Interviewer: The target is a bacterial DUF1330 domain-containing protein: MNVENQVQPDPEQIALFVKTEGPVCMVNLLKFKERAEYADGRTTDLTGYEAYSLYATQMRKLVEASGGTFHFTAACVGMLLGKVDEEWDWVGIVEYPSTRAMLEIASSEAFQSIEVHRVAGLKGQLNITTQQSDL

The starting nanobody, numbered sequentially along its chain, is: EVQLVESGGGLVQPGGSLRLSCTASGMIFFYFIMGWYRQAPGNQRELAATIDIFDEAKYADSVKGRFTISRDKNTVYLQMNSLKPEDTAVYYCHLKLYYFGRGSEDYWGQGTQVTVSS

Designer: Every structure and binding outcome here is a computer prediction, not a measurement.

Interviewer: The first variant changes the binder's CDR3: Phe100 to Asn and Gly101 to Asn. Phe100 rests against the target's Gln8, Pro9, Phe111, Glu115 and Arg118, while Gly101 grazes Phe111, Gln112 and Glu115. Would this be a step backward?

Designer: Yes, predicted binding worsens greatly, so the starting design stays as the baseline. The variant cannot be placed reliably on the target. Losing a broadly packed ring is a plausible cause, but the two replacements aren't separated.

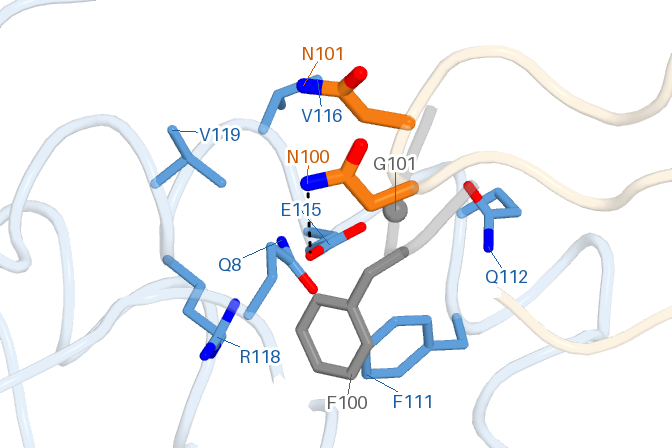
Phe100 to Asn and Gly101 to Asn near target Gln8, Phe111 and Glu115, with old side chains gray, new ones orange and target residues blue. In every panel, a dashed line is a polar contact in that particular model; the discussion ignores those that don't recur across predictions.

Interviewer: Binder Tyr98, also in CDR3, lies against target Ser107. Does Tyr98 to Thr outperform the baseline?

Designer: No, they are predicted to perform alike, and Tyr98 stays. Threonine still reaches Ser107, which suggests this contact doesn't need a large ring.

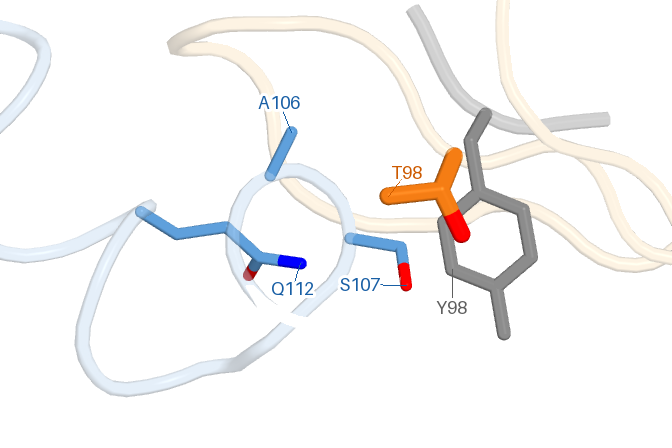
Tyr98 to Thr beside target Ala106, Ser107 and Gln112.

Interviewer: Take Phe29 to Tyr with Phe100 to Met. Binder Phe29, in CDR1, sits on target Pro11, and Phe100 has its contacts around target Gln8 and Phe111. Is this variant worse at binding?

Designer: No, it's predicted to be better, and both replacements enter the baseline. Tyr29 touches target Pro11 and Ile14. Met100 keeps target Gln8, Phe111 and Glu115 but gives up Pro9 and Arg118, while binder Phe30 gains target Ser107. Both replacements preserve nonpolar bulk, which probably suits these surfaces, though neither can take the credit alone.

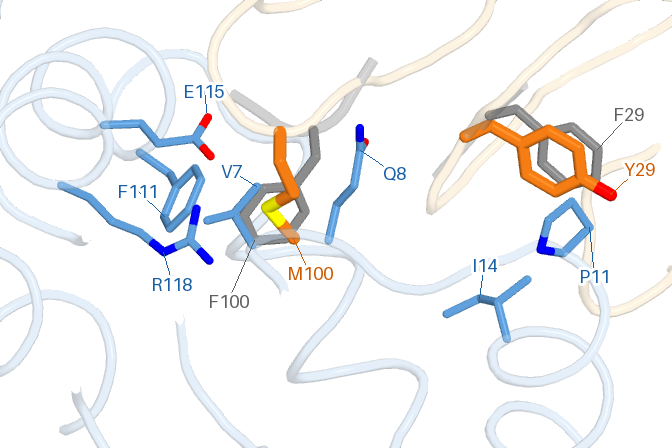
Phe29 to Tyr and Phe100 to Met among target Gln8, Pro11, Ile14, Phe111 and Glu115.

Interviewer: Binder Tyr99 only brushes target Glu115. Would Tyr99 to Asn be a step backward?

Designer: No, a predicted step forward, so Asn99 is kept. It lightly touches target Gln8 and Glu115, and binder Ile53 loses a contact with target Ile14. A small amide may suit these polar neighbours better than an underused ring, but the contacts don't clearly explain the gain.

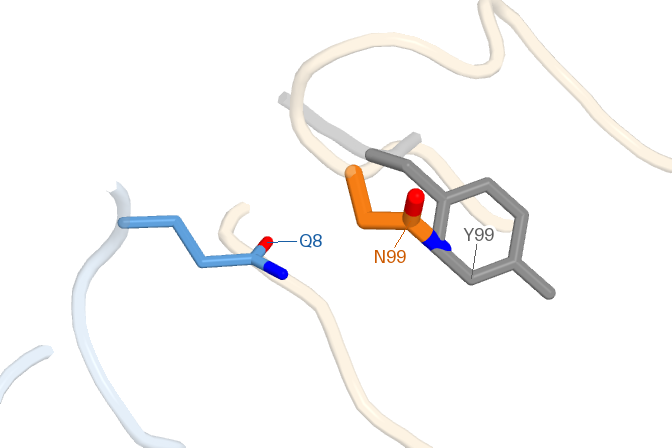
Tyr99 to Asn near target Gln8.

Interviewer: In CDR1, Tyr29 leans on target Pro11, and Tyr31 just reaches target Ser107. Does Tyr29 to Asn with Tyr31 to Ala outperform the baseline?

Designer: No, its computed binding falls far short, and both tyrosines stay. Asn29 only skims target Pro9, Pro11 and Ile14, and Ala31 makes no lasting contact. Aromatic rings stack well on proline, so losing that pairing may be costly, although removing Tyr31 could contribute too.

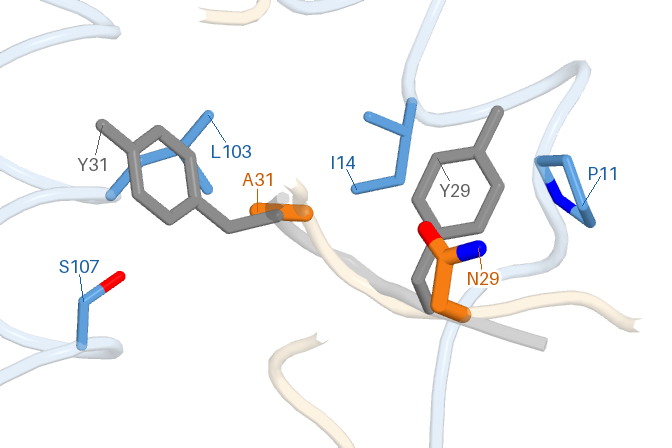
Tyr29 to Asn and Tyr31 to Ala with target Pro11, Ile14, Leu103 and Ser107.

Interviewer: Binder Phe30 nestles among target Pro9, Ile14, Ala106 and Ser107. Is Phe30 to Met worse than the baseline?

Designer: Yes, predicted binding is worse, so Phe30 remains. Met30 holds only Pro9 of that group, although binder Tyr29 picks up target Ile14. Methionine is hydrophobic too, but its slender, flexible chain may fill this space less well.

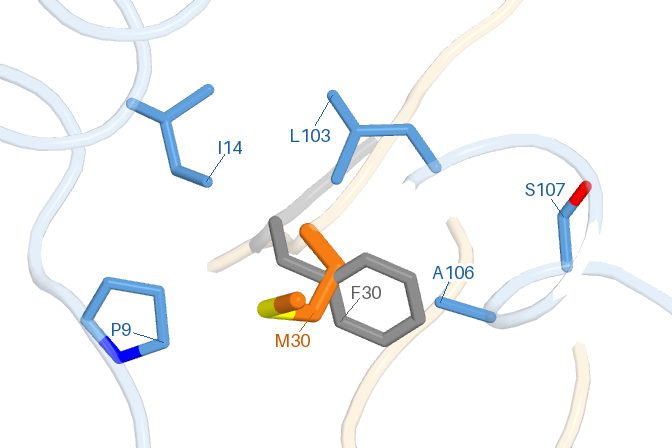
Phe30 to Met among target Pro9, Ile14, Ala106 and Ser107.

Interviewer: In CDR2, Phe54 presses against target Val18, Thr99, Arg100 and Leu103. Would Phe54 to Tyr be a step backward?

Designer: No, the prediction is more like standing still, and Phe54 stays. Tyrosine keeps those contacts and adds hydrogen bonds to Thr99 and to the backbone of Thr99 and Arg100. The bonds may only repay the cost of taking the hydroxyl out of water.

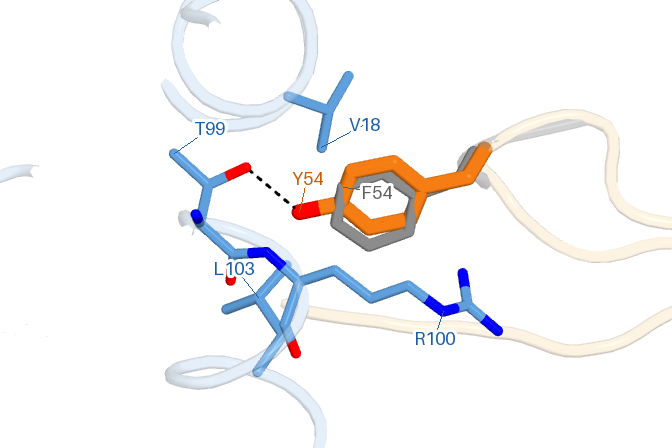
Phe54 to Tyr against target Val18, Thr99, Arg100 and Leu103.

Interviewer: With the binder's phenylalanine still in that patch, does Phe54 to Leu outperform the baseline?

Designer: No, it is predicted to underperform and is dropped. Leu54 touches target Val18, Arg100 and Leu103 but loses Thr99. Elsewhere, binder Tyr31 gains target Leu103, and binder Asn99 hydrogen-bonds to target Gln8. Those gains apparently don't make up for a smaller side chain covering less of the patch.

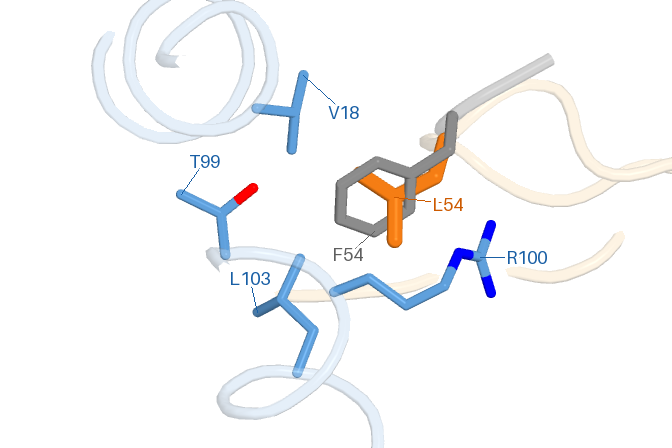
Phe54 to Leu against target Val18, Thr99, Arg100 and Leu103.

Interviewer: What about Phe54 to Val at the same site, together with Tyr98 to Ser, where the binder meets target Ser107? Is that variant worse?

Designer: Yes, far worse in the prediction, with no trustworthy bound arrangement, so neither is kept. Given the leucine result, a still smaller valine is a reasonable suspect. But tolerance of threonine at position 98 doesn't clear serine.

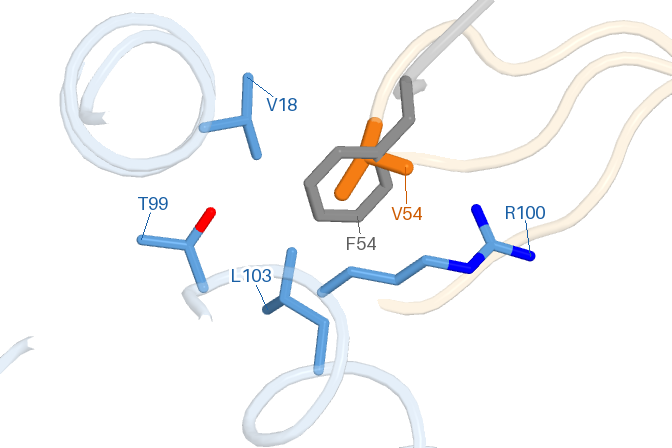
Phe54 to Val with target Val18, Thr99, Arg100 and Leu103.

Interviewer: Binder Glu56 lies along target Arg100 and forms a salt bridge with it. Would Glu56 to Asp be a step backward?

Designer: No, modelled binding holds about level, and Glu56 stays. The shorter aspartate loses the packing but keeps the salt bridge, suggesting that charge matters more here than length.

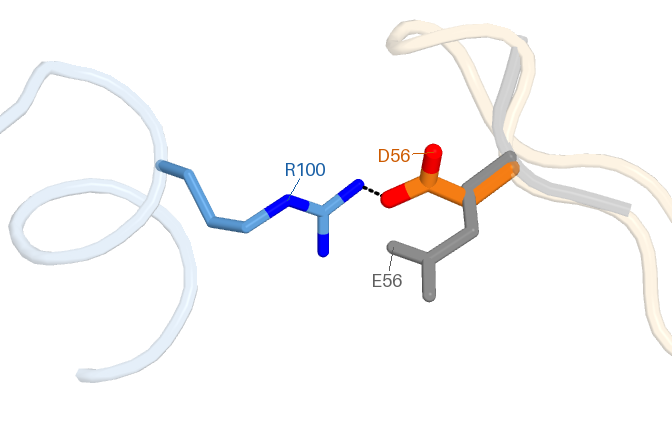
Glu56 to Asp beside target Arg100.

Interviewer: Binder Ile28, in CDR1, has only a glancing contact with target Gln8. Does Ile28 to Asn outperform the baseline?

Designer: Yes, it is predicted to outperform it and becomes the new baseline. Asn28 lightly touches target Gln8, Pro9, Asp10 and Pro11, while binder Asn99 now packs against Gln8 and hydrogen-bonds to it. A polar residue may sit more comfortably beside this target loop, and part of the benefit may be indirect.

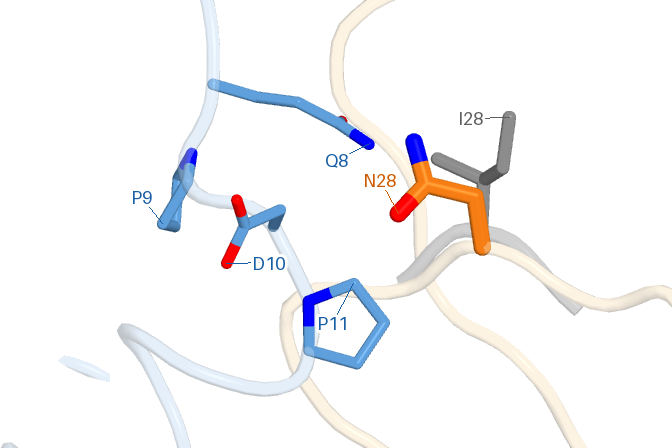
Ile28 to Asn along target Gln8, Pro9, Asp10 and Pro11.

Interviewer: Binder Gly101 makes a backbone hydrogen bond to target Glu115. Is Gly101 to Asp worse than the baseline?

Designer: Yes, binding is expected to be worse, so glycine stays. Asp101 merely grazes target Gln8, Glu115 and Val119. Binder Asn99 loses its hold on Gln8, and Met100 trades target Glu115 for Pro9. An acid near Glu115, or the loss of glycine's flexibility, may shift the loop.

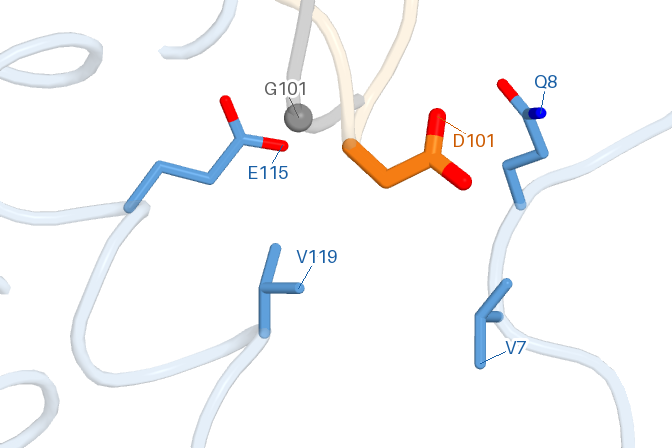
Gly101 to Asp near target Val7, Gln8, Glu115 and Val119.

Interviewer: With Asn28 in place, binder Phe54 still contacts target Val18, Thr99, Arg100 and Leu103. Would Phe54 to Tyr be a step backward on this baseline?

Designer: No, predicted binding again stands still, and Phe54 is retained. The same hydrogen bonds to Thr99 and Arg100 appear, so extra bonds need not mean a better design.

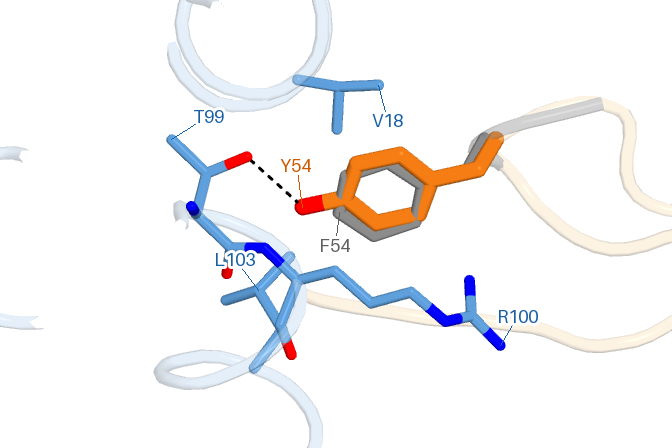
Phe54 to Tyr beside target Val18, Thr99, Arg100 and Leu103.

Interviewer: Consider Phe30 to Ile with Gly101 to Asp. The binder's ring touches target Pro9, Ile14, Ala106 and Ser107, and its glycine bonds to target Glu115. Does this variant outperform the baseline?

Designer: No, they perform alike in the prediction, and the baseline stands. Ile30 keeps the ring's contacts, so aromaticity seems optional there. Asp101 packs against and hydrogen-bonds to target Gln8, while binder Asn99 loses its grip on Gln8 and Met100 loses its backbone bond to it. Binder Tyr29 gains target Ile14, and binder Gly103 makes a backbone hydrogen bond to target Gln112. Since Asp101 alone fares worse, its effect appears to depend on the rest of the interface.

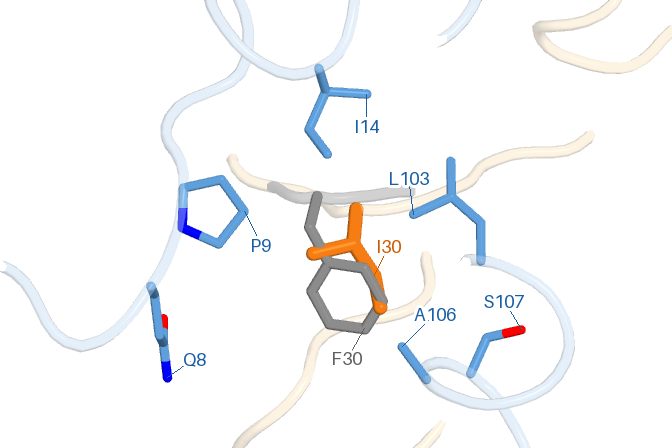
Phe30 to Ile among target Pro9, Ile14, Ala106 and Ser107.

Interviewer: Binder Tyr29 rests on target Pro11. Is Tyr29 to Lys worse than the baseline?

Designer: Yes, predicted binding is far worse, and Tyr29 stays. No dependable pose emerges, so the new contacts are unknown. A flexible, charged chain is probably a poor substitute for a flat ring against proline.

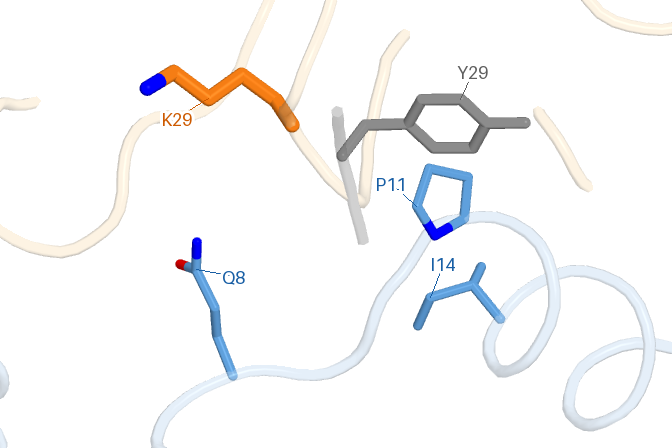
Tyr29 to Lys near target Gln8, Pro11 and Ile14.

Interviewer: Which design comes out best overall?

Designer: The one carrying Ile28 to Asn, Phe29 to Tyr, Tyr99 to Asn and Phe100 to Met. It is predicted to bind far better than the start, with a confidently modelled interface. Its sequence is: EVQLVESGGGLVQPGGSLRLSCTASGMNYFYFIMGWYRQAPGNQRELAATIDIFDEAKYADSVKGRFTISRDKNTVYLQMNSLKPEDTAVYYCHLKLYNMGRGSEDYWGQGTQVTVSS

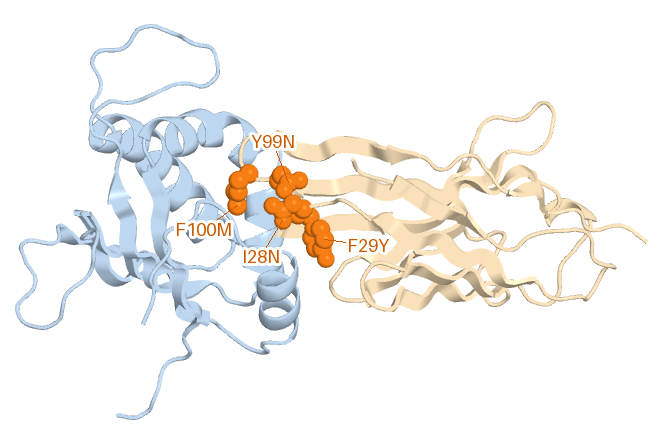
The whole final complex, with the target pale blue, the binder pale orange and side chains that differ from the start as orange spheres.

Interviewer: What does this target want from a binder?

Designer: The predictions favor well-fitted nonpolar side chains in all three binder loops. That means an aromatic ring at 29 on target Pro11, phenylalanine or possibly isoleucine at 30 between target Pro9, Ile14 and Ala106, and phenylalanine or tyrosine at 54 against target Val18, Thr99, Arg100 and Leu103. Binder position 100 suits methionine or phenylalanine beside target Phe111.

Around these, they favor asparagines at binder positions 28 and 99 near target Gln8, and glycine at 101 beside target Glu115. Binder Asp52 and either acid at 56 pair with target Arg100, while binder position 98 accepts tyrosine or threonine. They argue against lysine and perhaps asparagine at 29, methionine at 30, smaller aliphatic residues at 54, asparagines at 100 and 101 together, and aspartate at 101 on its own.